# Shaping a nanobody against a DUF6894 protein

The target was a DUF6894 domain-containing protein from Methylobacterium. Its binding site spanned helices, strands and a loop, with acidic side chains bordering a hydrophobic patch.

Target sequence: MPAYRFTVTIDDHAPHEPVFRHLRDADQAFDEAGRLAREIWAASGDQRLMRAVVVVTDAEGEIVLEFPFTEAITGP

Starting nanobody: QLQLVESGGGLVQAGGSMRLSCAASGTISRYVMGWHRQAPGKQRELVAKIFILNTEYDDSVKGRFTISRDNTKNTVYLQMNSLKVEDTAVYYCAAARISDREFDYWGQGTQVTVSS

Here is the predicted structure of the unmutated complex.
């Protein structure tokens, strides 16, 4: 399964360690980015997370998607 | 299985405005959502697309059209301002999975007619 790297960024800084997952495809990476964002939000409540983005890169280092925390928190 | 239904089309005078809506049968947040149009005798063309907060527009509509979405209502919008006769077309709502290279889900379309 392809490898994906999940980096949480706030104002172009990455205060958290990156997370690595082996996932089937980018659709699963989307689900994992949302899950990770919701988990971090639940644990912290840090207001700066409203500006945070989960940047997902593949094994080649290409950005696959950028998942804003606001999307994870305010979605249904 | 995602179903898309467009609404809001009709007749409008040149220079006018119109807002199209696309109601989805399920959650849209994971899809690239787009509006396409097809004028009589022309090929269908992408007008605008949106994924999360990222938008892209055809050059012919930049500054006049705005795509947006409301995830709580599973709805995508196309606000069309400063309409021109050449904007006359059937407008289609479409959706693509992130991993797909093409739009896989299509609505039936709504007619937009711009009269002078």
């Amino acid at each position: 399964m392809p490898a994906y790297r999940f980096t949480v960024t706030i104002d172009d800084h990455a205060p958290h360690e990156p997370v690595f997952r082996h996932l089937r495809d980018a659709d699963q990476a989307f689900d994992e980015a949302g899950r990770l964002a919701r988990e971090i939000w639940a644990a912290s409540g840090d207001q700066r997370l409203m500006r945070a983005v989960v940047v997902v890169t593949d094994a080649e280092g290409e950005i696959v998607l950028e998942f804003p925390f606001t999307e994870a928190i305010t979605g249904p | 299985q995602l179903q898309l239904v467009e609404s809001g089309g009709g007749l409008v005078q040149a220079g006018g405005s119109m807002r199209l809506s696309c109601a989805a049968s399920g959650t849209i947040s994971r899809y690239v959502m787009g509006w396409h149009r097809q004028a009589p005798g022309k090929q269908r063309e992408l007008v605008a697309k949106i994924f999360i907060l990222n938008t892209e527009y055809d050059d012919s509509v930049k500054g006049r059209f705005t795509i947006s979405r409301d995830n709580t209502k599973n709805t995508v919008y196309l606000q069309m301002n400063s309409l021109k006769v050449e904007d006359t077309a059937v407008y289609y709502c479409a959706a693509a999975r992130i991993s797909d290279r093409e739009f896989d889900y299509w609505g039936q379309g709504t007619q937009v007619t711009v009269s002078s």

Residues are numbered sequentially along each chain, not by an antibody scheme. All complexes were modeled, so every binding outcome is a prediction rather than a measurement.

At the start, the binder's CDR1 lay against target Phe30 and Asp31, CDR2 against Phe30, Phe67, Pro68 and Glu71, and CDR3 against Asp27 and Phe30. Its framework also reached target Glu71. Each step mutated the parent, meaning the best design so far, which was replaced only when a variant improved on it.

## The three binding loops

Step 1 combined L53R, E56N and I98Y. In CDR2, Leu53 rested on target Pro68 and Glu56 had no steady partner. In CDR3, Ile98 lay against target Asp27 and Phe30, with a backbone hydrogen bond to the former. This variant was predicted to be a weaker binder than the parent. It could not be placed reliably on the target, so no single mutation could be blamed.

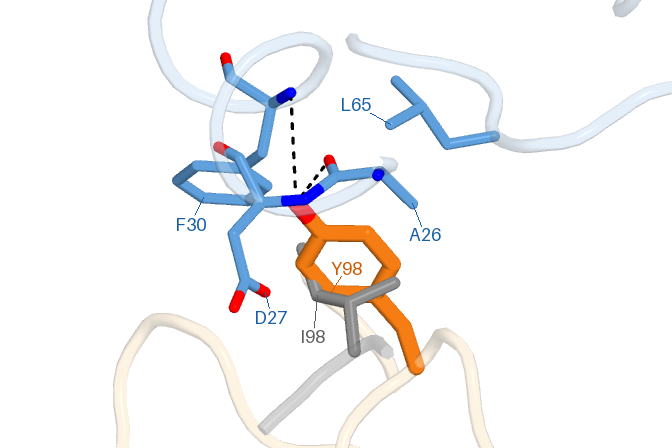
I98Y beside target Ala26, Asp27, Phe30 and Leu65, with the old side chain gray, the new one orange and target residues blue. The close-ups each come from a single predicted structure, whose polar contacts are dashed; the discussion ignores those that don't recur across predictions.

Step 2 joined I98Y to V32S and I52L. Val32 in CDR1 made no lasting contact, whereas Ile52 in CDR2 nestled against target Phe67, Pro68 and Glu71. With these mutations, binding was expected to weaken. The modeled arrangement was too uncertain to show why.

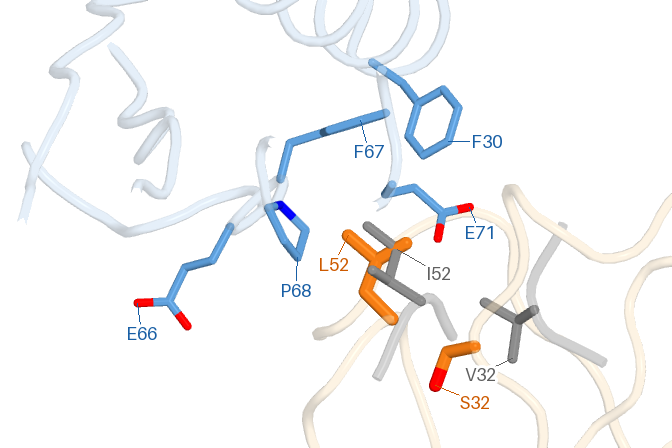
I52L and V32S, shown with target Phe30, Phe67, Pro68 and Glu71.

Consider step 3: V32A, R97L and S99E. Binder Val32 had no regular partner, while in CDR3 Arg97 grazed target Asp27 and Ser99 hydrogen-bonded to it. The set hurt predicted binding and left no dependable complex. Removing a positive charge and adding a negative one beside an aspartate plausibly caused repulsion.

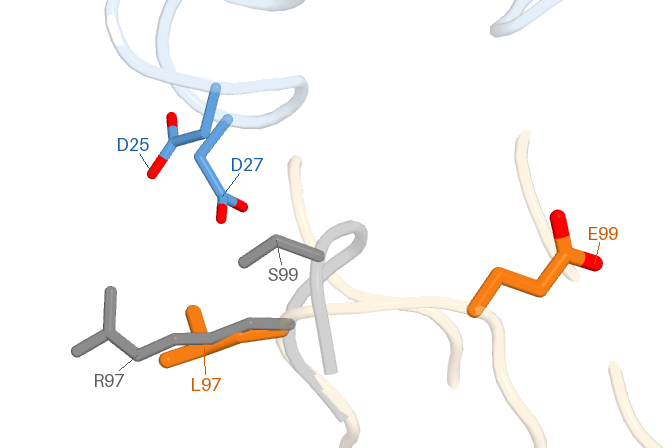
S99E and R97L, laid onto the parent's pose near target Asp25 and Asp27.

Step 4 made L53I alone, at the binder's contact with target Pro68. The variant was modeled as about equal to the parent in binding. Ile53 kept that contact and binder Phe51 reached target Leu65, suggesting that either aliphatic shape could cover the proline ring. The mutation was not retained.

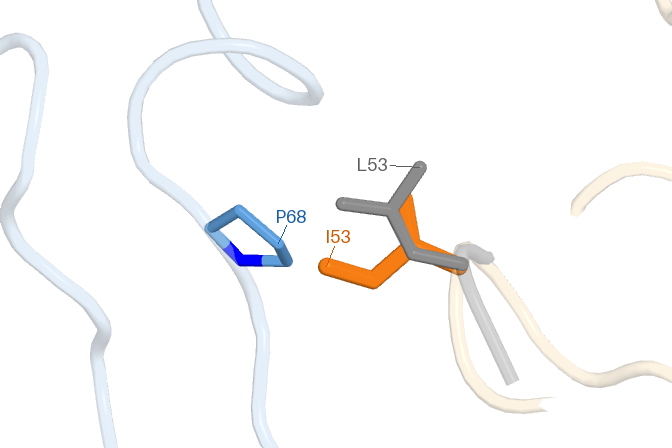
L53I beside target Pro68.

Step 5 introduced I52V, I98N and S99H, altering the CDR2 contact with target Phe67, Pro68 and Glu71 and the CDR3 hold on target Asp27. Once they were applied, computed binding weakened. No reliable orientation emerged, though shrinking one isoleucine and making another polar may have cost hydrophobic burial.

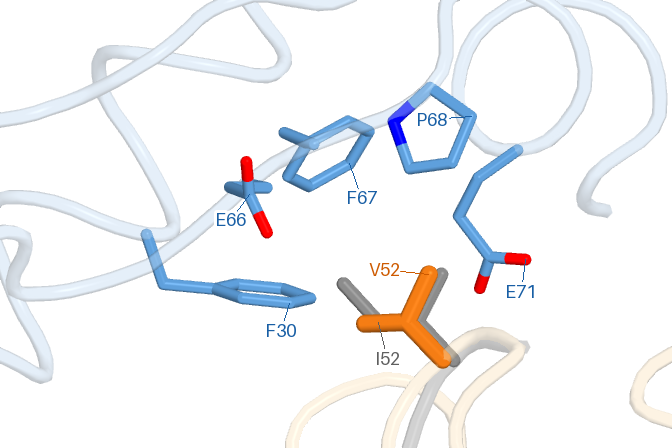
I52V, overlaid on the parent's pose with target Phe30, Phe67, Pro68 and Glu71.

## Around target Phe30

Take step 6: S29T, R30I and I52M. In CDR1, Ser29 brushed target Phe30 and Glu71, while Arg30 lay on target Phe30 and formed a salt bridge with Asp31. Binder Ile52 covered the patch around target Phe67. The combination harmed predicted binding, and its placement was uncertain. Isoleucine could not supply the salt bridge, which was one possible cause.

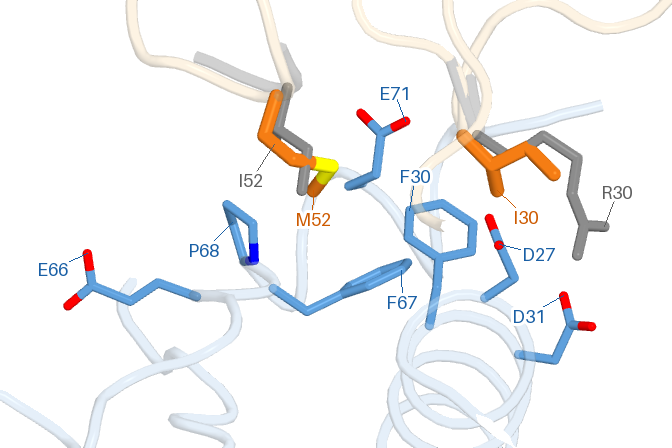
I52M and R30I, set on the parent's pose with target Phe30, Asp31 and Phe67.

Step 7 changed the same residues, with the same original contacts, through S29Y, R30L and I52H. The variant was a weaker predicted binder, with no convincing position on the target. Losing the arginine's charge was again a candidate explanation, although neither step isolated it.

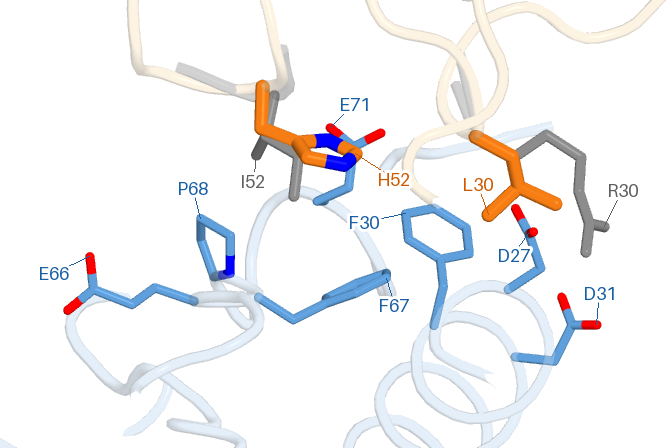
I52H and R30L, superimposed on the parent's pose with target Phe30, Asp31 and Phe67.

Step 8 paired I28V with F51L. Ile28 in CDR1 made no steady contact, and Phe51 in CDR2 leaned on target Phe30. With both applied, binding was expected to strengthen, and the variant became the parent. Val28 remained out of contact, Leu51 only skimmed target Val64 and Leu65, and binder Asn54 gained a hydrogen bond to target Glu66. Smaller side chains may have let the loops settle differently, but the credit belonged to the pair.

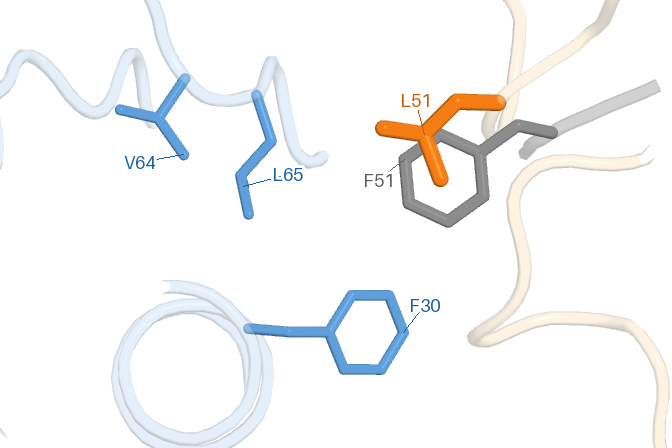
F51L with target Phe30, Val64 and Leu65.

## CDR3 and its neighbors in CDR2

Consider R97D in step 9, which replaced a binder arginine in light contact with target Asp27. It severely hurt predicted binding, and no trustworthy complex remained. Opposite charges attract without close packing, so the reversal probably turned a useful attraction into repulsion.

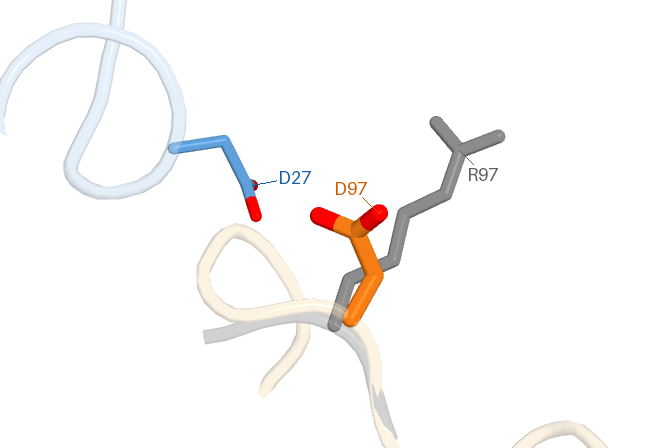
R97D, laid onto the parent's pose beside target Asp27.

Step 10 combined I52L, I98Y and D100S. Binder Ile52 touched target Phe30, Phe67, Pro68 and Glu71, and Ile98 touched target Ala26, Asp27 and Phe30. Asp100 in CDR3 had no steady partner. The variant was a stronger predicted binder, and all three mutations were carried forward.

Leu52 kept the same neighbors, Tyr98 preserved the backbone bond to target Asp27 while adding Leu65, and binder Leu53 reached target Glu66. Closer packing or less negative charge near an acidic site could have contributed. Because I52L and I98Y had also appeared in step 2, their surroundings evidently mattered to the result.

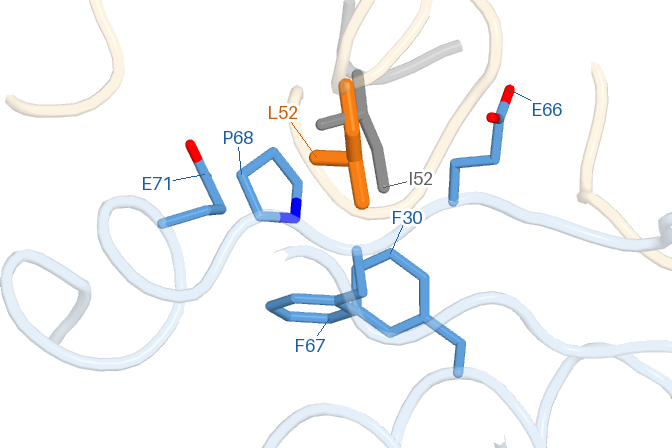
I52L among target Phe30, Glu66, Phe67, Pro68 and Glu71.

Step 11 made N54V and Y98I. Binder Asn54 now only grazed target Glu66, while Tyr98 lay against target Ala26, Phe30 and Leu65. With these mutations, binding was expected to stay about the same, so the parent stood. Both replacements kept their predecessors' contacts, although binder Leu53 lost target Glu66. Either both mutations were neutral or their effects canceled.

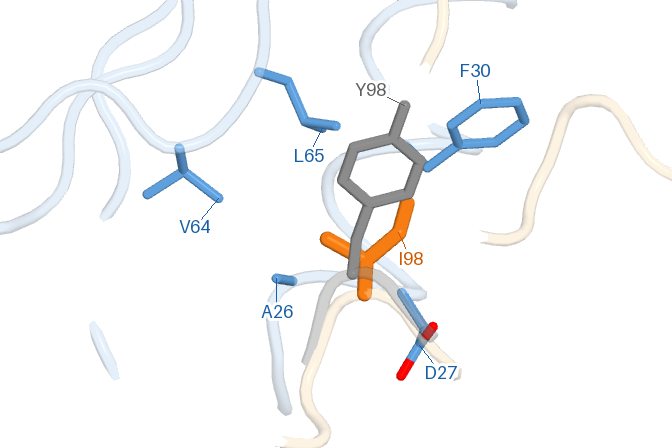
Y98I with target Ala26, Asp27, Phe30, Val64 and Leu65.

Step 12 took Y98I by itself, at the same contact with target Ala26, Phe30 and Leu65. It helped predicted binding and was kept. Ile98 retained that packing and the backbone bond to target Asp27, while binder Leu53 again lost target Glu66, so the contacts did not explain the gain. The comparison suggested that N54V had offset this benefit in step 11, perhaps because valine's side chain cannot hydrogen-bond.

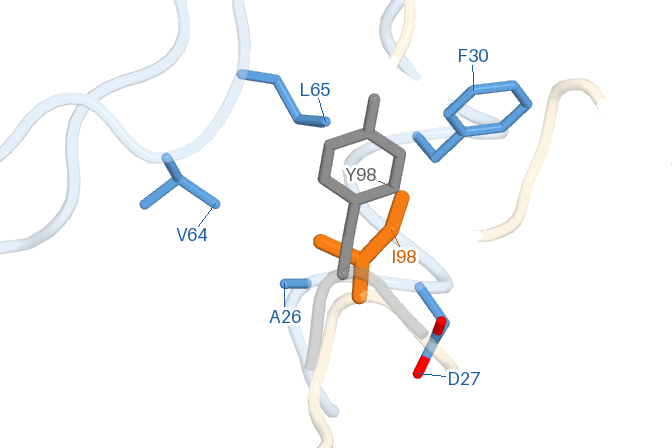
Y98I beside target Ala26, Asp27, Phe30 and Leu65.

## The target strand and the acidic rim

Step 13 made L52I, where the binder's leucine touched target Phe30, Phe67 and Glu71. The variant was a weaker binder by prediction. Yet Ile52 added target Pro68, and binder Arg101 gained a hydrogen bond to the backbone of target Val64. The contacts thus offered no explanation, though leucine, which branches farther from the backbone, may have fitted more comfortably.

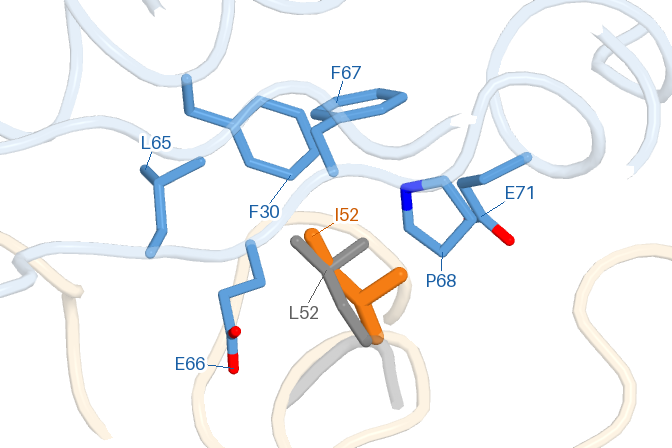
L52I among target Phe30, Phe67, Pro68 and Glu71.

Step 14 applied N54T to the binder asparagine that hydrogen-bonded to target Glu66. Binding was expected to persist essentially unchanged, and the parent was retained. Thr54 kept the bond, and binder Leu52 and Leu53 also came against that glutamate. A hydroxyl apparently served as well as an amide.

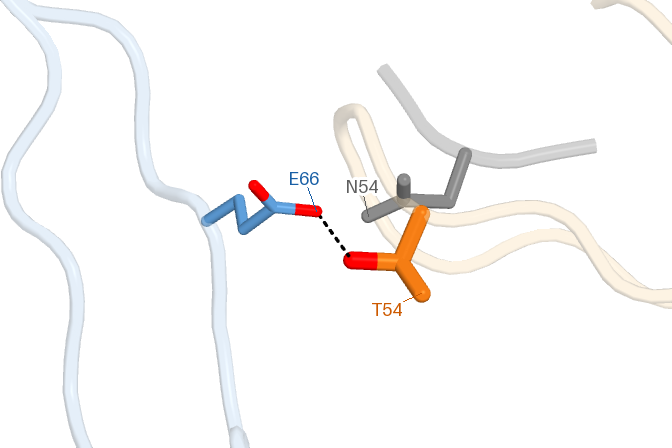
N54T beside target Glu66.

Consider step 15: L53V, I98V and S99I. Binder Leu53 touched target Pro68, and Ile98 covered target Ala26, Phe30 and Leu65. Ser99 rested on target Asp25 and hydrogen-bonded to Asp27. The set greatly harmed predicted binding and gave no reliable placement. Shortened hydrophobic side chains and the missing serine hydroxyl were both plausible causes.

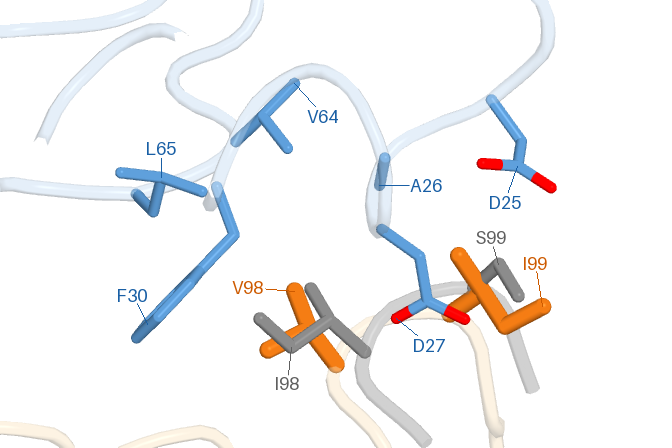
I98V and S99I with target Asp25, Ala26, Asp27, Phe30 and Leu65.

Step 16 combined L53I, N54T and E56D in CDR2. Leu53 lay on target Pro68, Asn54 bonded to target Glu66, and Glu56 had no stable contact. This variant was a stronger predicted binder and became the parent. Ile53 spread across target Val53, Glu66 and Pro68, Thr54 kept the hydrogen bond, and Asp56 remained unengaged. Broader packing may have helped, but L53I and N54T had each been neutral alone, so the gain could have depended on their combination, the changed background or E56D.

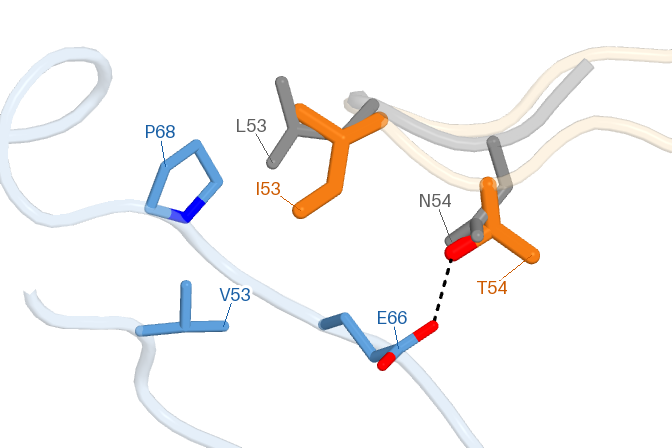
L53I and N54T with target Val53, Glu66 and Pro68.

Step 17 introduced T27I, T54N and S99I. Thr27 in CDR1 had no steady partner, Thr54 bonded to target Glu66, and Ser99 touched target Asp25 while making backbone and side-chain hydrogen bonds with Asp27. With these applied, binding was expected to weaken sharply.

Ile27 stayed out of contact, Asn54 kept its bond, and binder Ser29 gained one to target Glu71. Ile99, however, merely pressed against the target aspartates, and binder Ile98 lost both target Ala26 and its backbone bond to Asp27. A bulky nonpolar group among carboxylates probably displaced CDR3, although S99I was not tested alone.

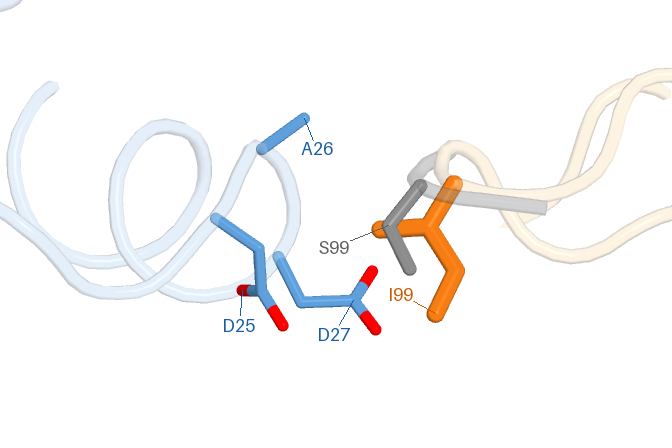
S99I beside target Asp25, Ala26 and Asp27.

Take R30Y and T54I in step 18. Binder Arg30 lay across target Phe30 and paired with Asp31, while Thr54 bonded to target Glu66. The pair badly hurt predicted binding, leaving the complex uncertain. Each mutation removed a partner for a target carboxylate, a likely cost that could not be divided between them.

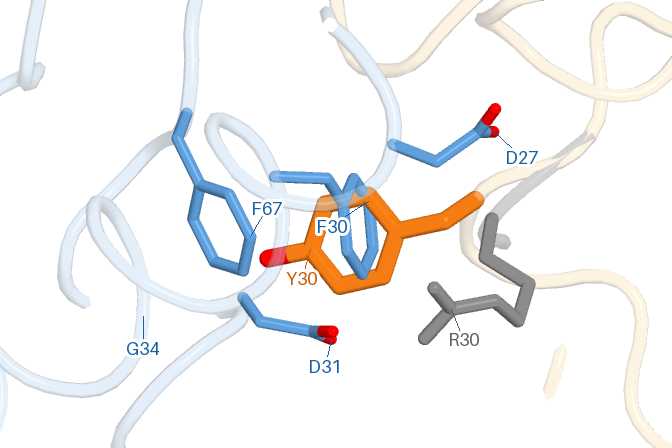
R30Y, overlaid on the parent's pose with target Asp27, Phe30, Asp31, Gly34 and Phe67.

## The interface as a whole

The best design came from step 16 and carried I28V, F51L, I52L, L53I, N54T, E56D and D100S. It was predicted to bind far better than the starting nanobody, with a confidently modeled interface.

Final sequence: QLQLVESGGGLVQAGGSMRLSCAASGTVSRYVMGWHRQAPGKQRELVAKILLITTDYDDSVKGRFTISRDNTKNTVYLQMNSLKVEDTAVYYCAAARISSREFDYWGQGTQVTVSS

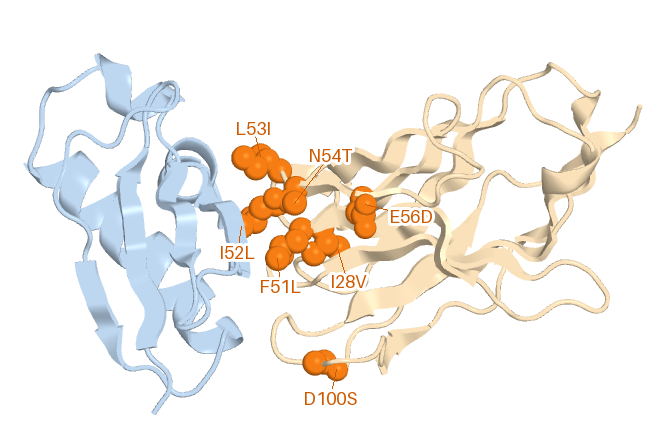
The final complex, with the target pale blue, the binder pale orange and side chains that differ from the start as orange spheres.

The predictions favored an aliphatic center on the binder. Leucine was preferred to isoleucine at position 52, over target Phe30, Phe67 and Pro68, and isoleucine to tyrosine at 98, over target Ala26 and Phe30. Position 53 accepted leucine or isoleucine against target Pro68.

Around that center, they favored partners for the target's acids. On the binder, these were Arg30 for target Asp31, Arg97 and the small, polar Ser99 for target Asp27, and threonine or asparagine at 54 for target Glu66. Framework Arg69 and Asn71 engaged target Glu71 but were never varied.

The clearest change to avoid was an acid at binder position 97. Variants that replaced Arg30 or Ser99 also consistently lost predicted affinity, though always alongside other mutations. Overall, the models favored refining the hydrophobic fit while preserving the charges and hydrogen bonds at its rim.